The target was a thioredoxin-dependent peroxiredoxin from Acidisoma.

Target sequence: MKSLNAQLVAFKTSVFERADKETACALRGLETEYRAEAAMAKPLTIGERAPDFTLDGADGKRHQLANYAAQGPVFVLFFKGGWCPYSTLTLRAWEDIAPEVRRAGGSILAISPQKVSRAALVQENNGVSFPILSDSCNKVGDAFGVVSNVKQLTREILTKLGCDLTDENCSGDMRLPRAAEFLIGSDGVIRFAHVSPVHFERTEPRDGLAALRTLNAETMAPA

Starting nanobody, numbered sequentially rather than by an antibody scheme: QWQLVESGGGLVQAGGSLRLSCTASGFFDDFNDMGWYRQTAGNEREWVAFIFWDYGTKYADSVKGRFTISRDNAKNTVYLQMNSLKPEDTAVYYCATKLWGGLSVESWGQGTPVTVSS

Backbone model:
Amino acid sequence: MKSLNAQLVAFKTSVFERADKETACALRGLETEYRAEAAMAKPLTIGERAPDFTLDGADGKRHQLANYAAQGPVFVLFFKGGWCPYSTLTLRAWEDIAPEVRRAGGSILAISPQKVSRAALVQENNGVSFPILSDSCNKVGDAFGVVSNVKQLTREILTKLGCDLTDENCSGDMRLPRAAEFLIGSDGVIRFAHVSPVHFERTEPRDGLAALRTLNAETMAPA
Amino acid sequence: QWQLVESGGGLVQAGGSLRLSCTASGFFDDFNDMGWYRQTAGNEREWVAFIFWDYGTKYADSVKGRFTISRDNAKNTVYLQMNSLKPEDTAVYYCATKLWGGLSVESWGQGTPVTVSS
């Protein structure tokens, strides 16, 4: 089975091979904006304390980071929404290793600005076993430093792609999180952090799992 | 290379129902948007209904409440349930795909005729 990043590149390649010139130009404009925003971003990094949060999940329950961290290390994944094929491929790849993460004593929380009703569809449509949480006003994403403004031209293009931010997010919030993956130790400290520099790149879930296993070994080590 | 295969057209009395199907082959279907257009003689093709790869739907005003579009991504198939049919719905119905991120139809089916008798 292909790695997540191989699948993301394959999807991007397929789109550009079949896109007309105007569409390809518009999509490259989105990529340029994403790279510029990534270069200016100031996300939380390794060694910083993760802000606590409580969010409503697609399962109809409230989920608090501190409660998960008390039971073991926690992956916190930020994604744009289920309308984004790159986000969907990412969720599926993390689901593929979710049993191994649980066996290693960890948990996974995935966060997007989509409303709870939309998050529920994402969870159902992709068979995701871990909680998908609604950060509909981007407050948690802001606290992690992963949220960027979306320029008017980009919003217009996203609408043509089937994403209307006025309908997806809380009223008046025209921002999206950058794809990001954090591993938070039981002490609430960030042990791994990756904020995607481009929309078609992510932490490989197995690299995340390896980081979790390293953290577990360090925590249990007598030295 | 891929193709669209339509089925389900035919003759029906006004007030009746038909279910159109369109199966796509030879393409990456999880992220393609699909839909239906229709054409009467001497006129341009008219958009009818569209379903995004993530199951979001849009309908032309003339068919809202009467037609329902759905999809089964595992079978690469889109369906159009047409209820309360009117003589004005008589047309050749075409299945269409758009590449995700594309602004225009990427591919068309051959068309399936629908006739609604008064």
């Amino acid at each position: 089975m292909k790695s997540l990043n191989a699948q993301l590149v394959a999807f991007k390649t397929s789109v550009f091979e079949r896109a007309d010139k105007e569409t390809a130009c518009a999509l490259r404009g989105l990529e340029t904006e994403y790279r510029a925003e990534a270069a200016m971003a100031k996300p939380l990094t390794i060694g910083e304390r993760a802000p606590d949060f409580t969010l409503d999940g697609a399962d109809g329950k409230r989920h608090q980071l501190a409660n998960y961290a008390a039971q073991g290390p926690v992956f916190v994944l930020f994604f744009k929404g289920g309308w984004c094929p790159y986000s969907t491929l990412t969720l599926r790849a993390w689901e593929d290793i979710a049993p191994e993460v649980r066996r290693a004593g960890g948990s996974i929380l995935a966060i997007s600005p989509q409303k709870v009703s939309r998050a529920a569809l994402v969870q159902e449509n992709n068979g995701v076993s871990f909680p998908i949480l609604s950060d509909s006003c981007n407050k948690v994403g802001d606290a992690f430093g992963v949220v960027s403004n979306v320029k008017q031209l980009t919003r217009e293009i996203l609408t043509k792609l089937g994403c209307d931010l006025t309908d997806e997010n809380c009223s008046g919030d025209m921002r999206l999180p950058r794809a990001a993956e954090f591993l938070i130790g039981s002490d609430g400290v960030i042990r791994f952090a990756h904020v995607s520099p481009v929309h078609f790149e992510r932490t490989e879930p197995r690299d995340g799992l390896a980081a979790l296993r390293t953290l577990n070994a360090e925590t249990m080590a007598p030295a | 290379q891929w193709q669209l295969v339509e089925s389900g057209g035919g003759l029906v009395q006004a007030g009746g129902s038909l279910r159109l199907s369109c199966t796509a082959s030879g393409f990456f279907d999880d992220f393609n948007d699909m839909g239906w257009y229709r054409q009467t003689a001497g006129n341009e093709r008219e958009w009818v209904a569209f379903i995004f790869w993530d199951y979001g739907t849009k309908y032309a005003d003339s068919v809202k409440g009467r037609f329902t579009i759905s999809r089964d991504n595992a079978k690469n198939t889109v369906y159009l349930q047409m209820n309360s049919l009117k003589p004005e719905d008589t047309a050749v119905y075409y299945c269409a795909t758009k590449l995700w991120g594309g602004l225009s139809v990427e591919s068309w089916g051959q068309g399936t005729p629908v006739t609604v008798s008064s």

All the structures and outcomes here were computed, by predicting each complex and assessing its interface, and none was measured.

We began with N32Y+W100M, in the nanobody's CDR1 and CDR3 loops, and predicted affinity fell sharply. Trp100 had rested against the target's Phe11, Pro85, Tyr86 and Leu161, while Asn32 had only grazed target Arg18. The variant could not be placed reliably, so its contacts were unknown. Losing a broad ring from that hydrophobic patch was a plausible cause, though Tyr32 may have contributed.

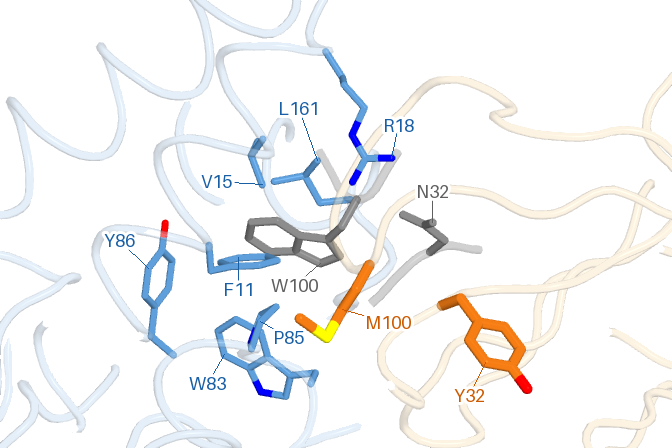
N32Y+W100M near target Phe11, Arg18, Pro85 and Leu161, with old side chains gray, new ones orange and target residues blue. Each close-up shows one of several predicted models, with close polar atoms joined by dashes; a bond that most other predictions lack is treated as absent in the text.

Next came F31A+L99D, which was also expected to be a far weaker binder. Phe31 in CDR1 had nestled among target Phe11, Pro85, Thr88 and Leu89, and Leu99 in CDR3 had lain along target Val15, Arg18 and Ala19. Again no dependable pose emerged. Removing a ring and replacing a leucine with a charge probably cost too much nonpolar contact.

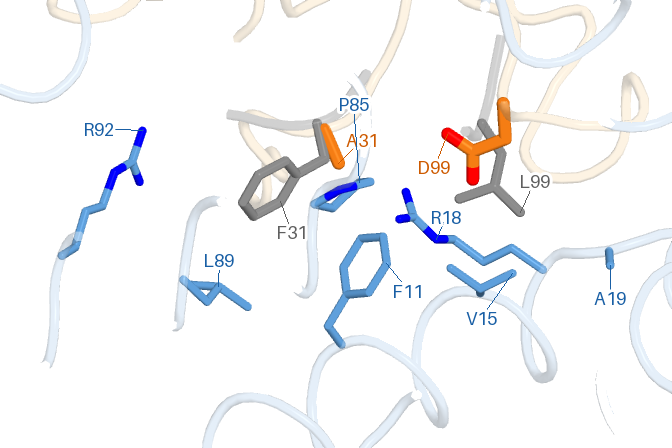
F31A+L99D laid onto the earlier design's pose, beside target Phe11, Val15, Arg18 and Pro85.

With the single CDR2 edit G56R, predicted affinity rose. Glycine had made no lasting contact, whereas arginine reached target Glu168 for a salt bridge, hydrogen-bonded to the backbone of target Gly162 and leaned against target Arg118. The new polar links apparently outweighed having another positive charge nearby. This variant became the parent sequence, the best design so far and the base for further edits.

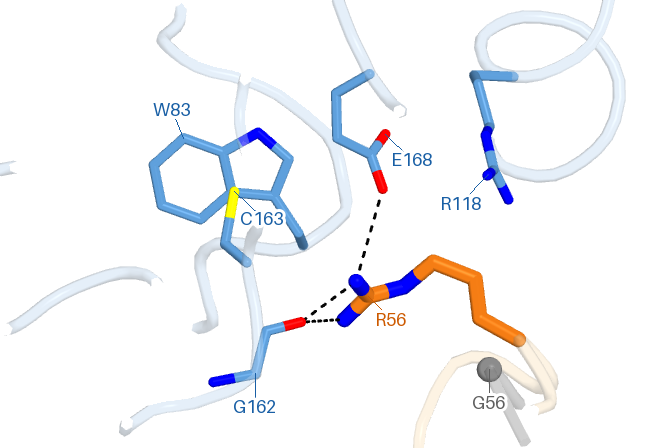
G56R with target Arg118, Gly162 and Glu168.

W53F+L103G, spanning CDR2 and CDR3, raised predicted affinity again. The smaller ring at binder position 53 still met target Trp83 and Pro85 but gave up Cys84 and Thr88. Leu103 had touched target Lys160, while the glycine only skimmed target Asp20 and Thr23. These reduced contacts did not explain the gain. Both edits entered the parent sequence.

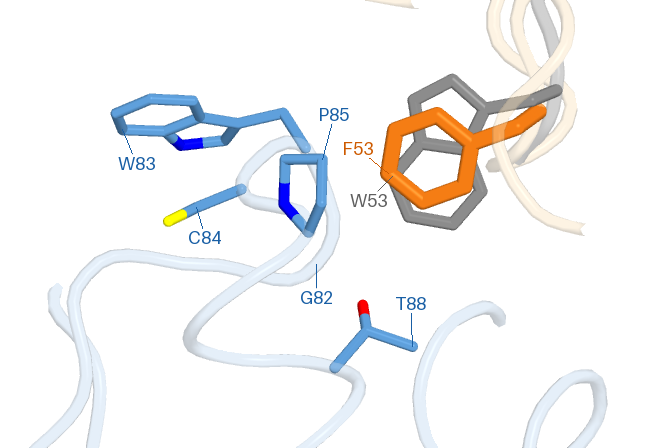
W53F beside target Trp83, Cys84, Pro85 and Thr88.

The variant D29V+N32E+F52Q+E106N was expected to be a much weaker binder than the parent sequence. The binder's Asp29 and Glu106 had both formed salt bridges with target Arg18; these disappeared, and Glu32 made a replacement. Gln52 traded an aromatic contact with target Gly162 for a hydrogen bond to its backbone. Either the rearranged charges or the missing ring could have been costly.

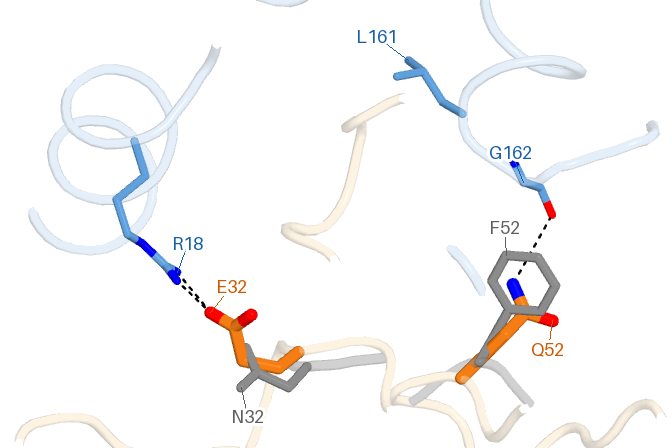
N32E+F52Q with target Arg18, Leu161 and Gly162.

With D54S+E106D, predicted affinity was essentially unchanged. In CDR2, Asp54 had only brushed the target, but serine settled against target Trp83 and hydrogen-bonded to the Gly162 backbone. The binder's Arg56 lost its own bond to that backbone and paired with target Asp164, while Asp106 preserved the bridge to target Arg18. Gains and losses may have cancelled, and the parent sequence stayed.

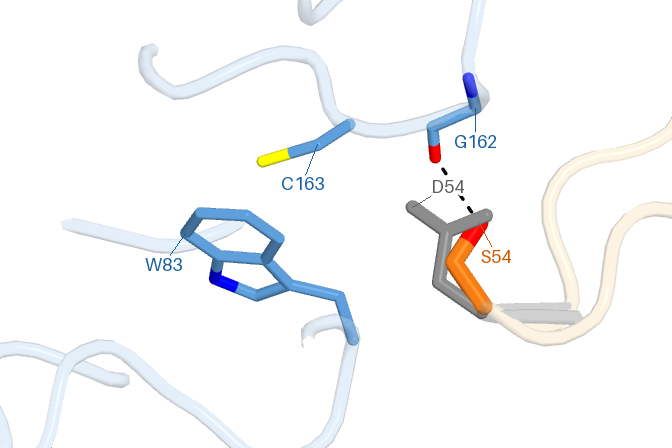
D54S near target Trp83 and Gly162, with the old binder laid onto the new pose.

Two conservative CDR3 edits, S104T+E106D, lowered predicted affinity. Threonine, like serine, made only glancing contact with target Asp20. This time the shorter acid at binder position 106 lost the salt bridge to target Arg18. Since aspartate had held that bridge in the previous variant, its reach seemed to depend on the surrounding sequence.

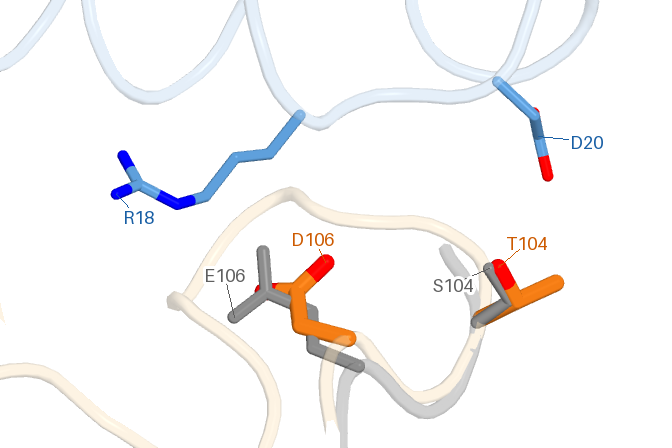
S104T+E106D beside target Arg18 and Asp20.

For F31Q+D54N+R56L+G102V, predicted affinity fell steeply. Gln31 retained target Phe11 but let go of Pro85, Thr88 and Leu89. Leu56 could offer neither the salt bridge to target Glu168 nor the hydrogen bond to Gly162. Asn54 stayed peripheral, and Val102 kept a backbone hydrogen bond with target Asp20 while adding contact with Arg18 and Ala19. The losses at binder positions 31 and 56 were the likeliest explanation.

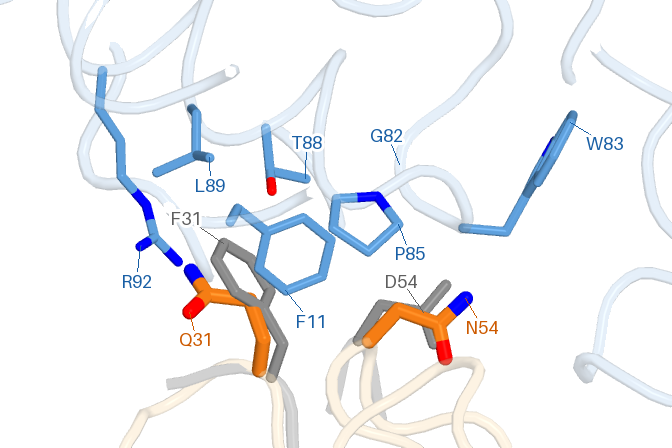
F31Q+D54N among target Phe11, Trp83, Pro85, Thr88 and Leu89.

D54S+W100L was expected to be a weaker binder. Ser54 again engaged target Trp83 and Gly162. Leu100 still reached target Pro85 and Leu161, but no longer Phe11. Because the serine had already appeared in a neutral variant, suspicion fell on the leucine, which was hydrophobic but perhaps too small to span the patch.

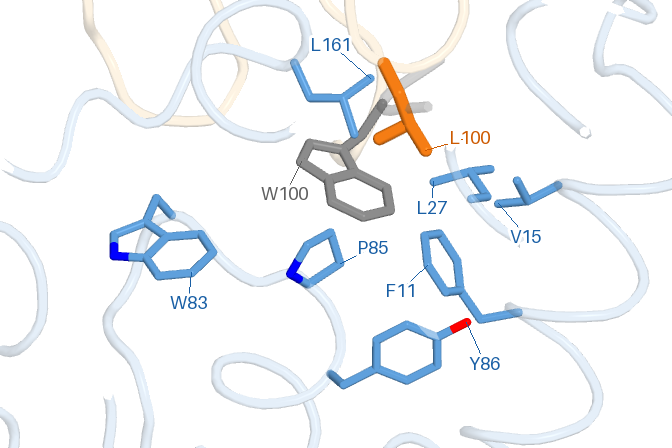
W100L with target Phe11, Pro85, Tyr86 and Leu161.

Then came D54N+R56K+L99F+E106D, and predicted affinity fell. Asn54 touched target Trp83, Phe99 spread over target Phe11, Ser14, Val15 and Arg18, and Asp106 kept its salt bridge. Lys56 paired with target Asp167 but lacked arginine's links to Gly162 and Glu168. Lysine may have been an incomplete substitute for arginine's broad, hydrogen-bonding tip, though this variant did not isolate it.

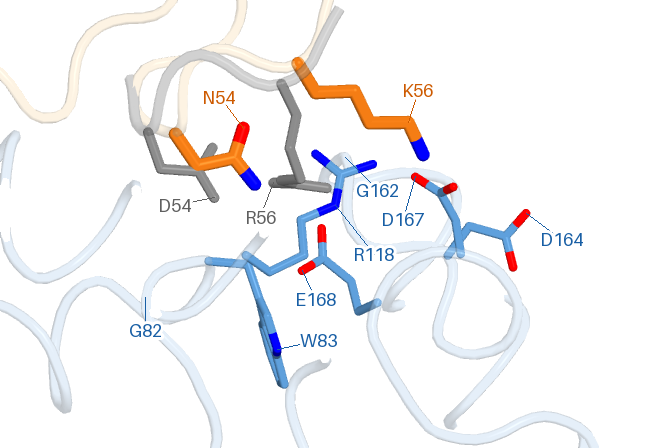
D54N+R56K near target Trp83, Gly162, Asp167 and Glu168.

The CDR2 pair F52L+R56D was expected to be a far weaker binder. Leu52 scarcely reached target Gly162, where phenylalanine had rested. Asp56 turned the like-charge encounter with target Arg118 into a salt bridge, but surrendered the bonds to target Glu168 and Gly162. That suggested the target's nearby acids were the more useful partners, although the lost ring could also have mattered.

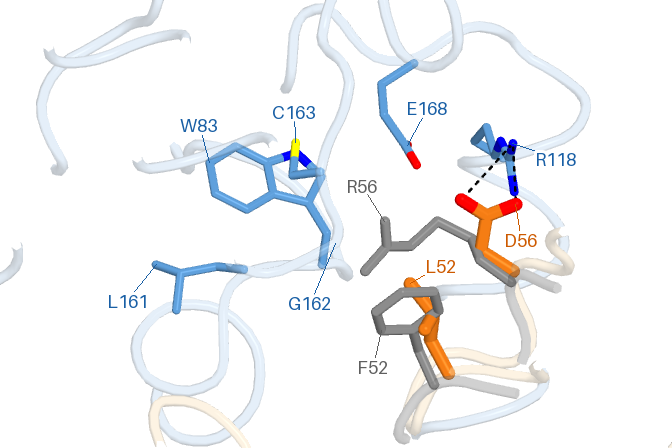
F52L+R56D with target Arg118, Gly162 and Glu168.

With D54S+K98R+S104T+V105I, predicted affinity rose. Ser54 met target Trp83 and bonded to the Gly162 backbone, and binder Phe52 gained contact with target Leu161. Binder Arg56 gave up its Gly162 bond but escaped the positive charge of target Arg118. None of the three edited CDR3 residues held a steady contact. Similar serine contacts had brought no net gain earlier, so indirect effects on CDR3 may have helped. All four edits joined the parent sequence.

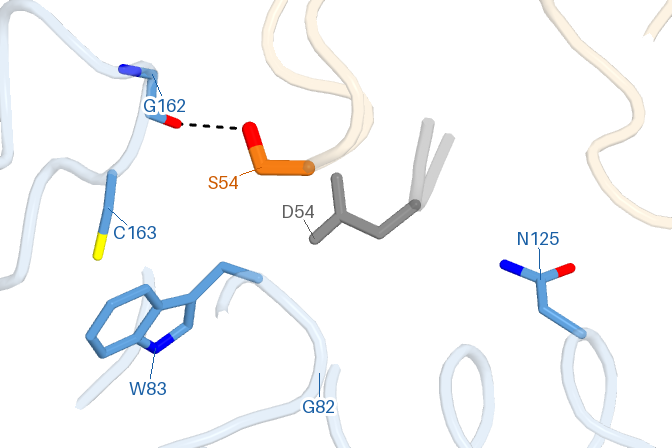
D54S beside target Trp83, Asn125 and Gly162.

F31K+S54D+L99I sent predicted affinity far down. Lys31 still lay against target Phe11, Pro85 and Leu89, but brought a positive charge close to target Arg92, probably a poor match for this site. Ile99 shifted off target Ser14 and Val15, and the binder's Phe28 lost its hold on the same helix. Asp54 exchanged the bond to target Gly162 for bonds to Trp83 and Asn125.

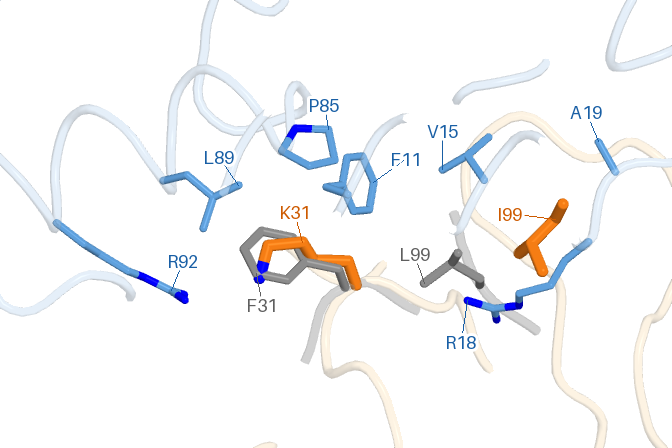
F31K+L99I among target Phe11, Val15, Arg18, Leu89 and Arg92.

D29S+Y55G+E106D was expected to be a stronger binder, and it replaced the parent sequence. Binder position 29 had no stable contact before or after, and Asp106 maintained the bridge to target Arg18. Removing Tyr55 sacrificed contacts with target Leu121 and Asn125, but the nanobody's framework residue Asn73 now met Asn125, and its Trp100 gained target Tyr86. The binder may have settled differently, though no one edit could be credited.

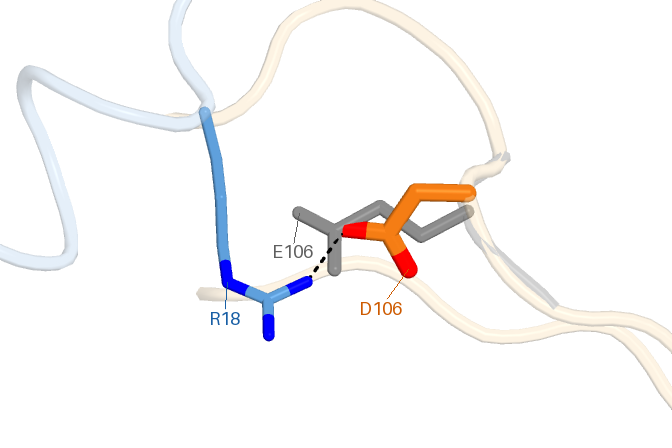
E106D with target Arg18.

That variant was the best overall, with predicted affinity far above the start and a confidently modelled interface. It carried D29S+W53F+D54S+Y55G+G56R+K98R+L103G+S104T+V105I+E106D.

Final sequence: QWQLVESGGGLVQAGGSLRLSCTASGFFSDFNDMGWYRQTAGNEREWVAFIFFSGRTKYADSVKGRFTISRDNAKNTVYLQMNSLKPEDTAVYYCATRLWGGGTIDSWGQGTPVTVSS

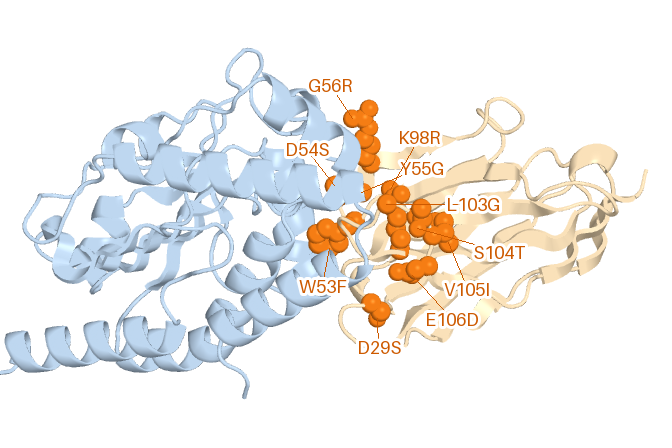
The whole final complex, with the target pale blue, the binder pale orange and side chains that differ from the start as orange spheres.

So what did this target want? The predictions favored a hydrophobic core of binder Phe31, Leu99 and Trp100 over target Phe11, Val15 and Pro85. Further binder rings flanked it: Phe28 by target Ala10 and Phe11, Phe52 by target Leu161 and Gly162, and Phe53 by target Trp83.

Around that core, they favored binder Arg56 near the target's acidic residues, ultimately Asp164, the only gain traced to a single edit. The best design also had a small hydrogen-bonding serine at 54 facing target Gly162, and acids at 30 and 106 facing target Arg92 and Arg18. The things to avoid, judging from combined edits, were smaller or polar replacements for the rings at binder positions 31, 52 and 100, a positive charge beside target Arg92, and giving up the binder's Arg56.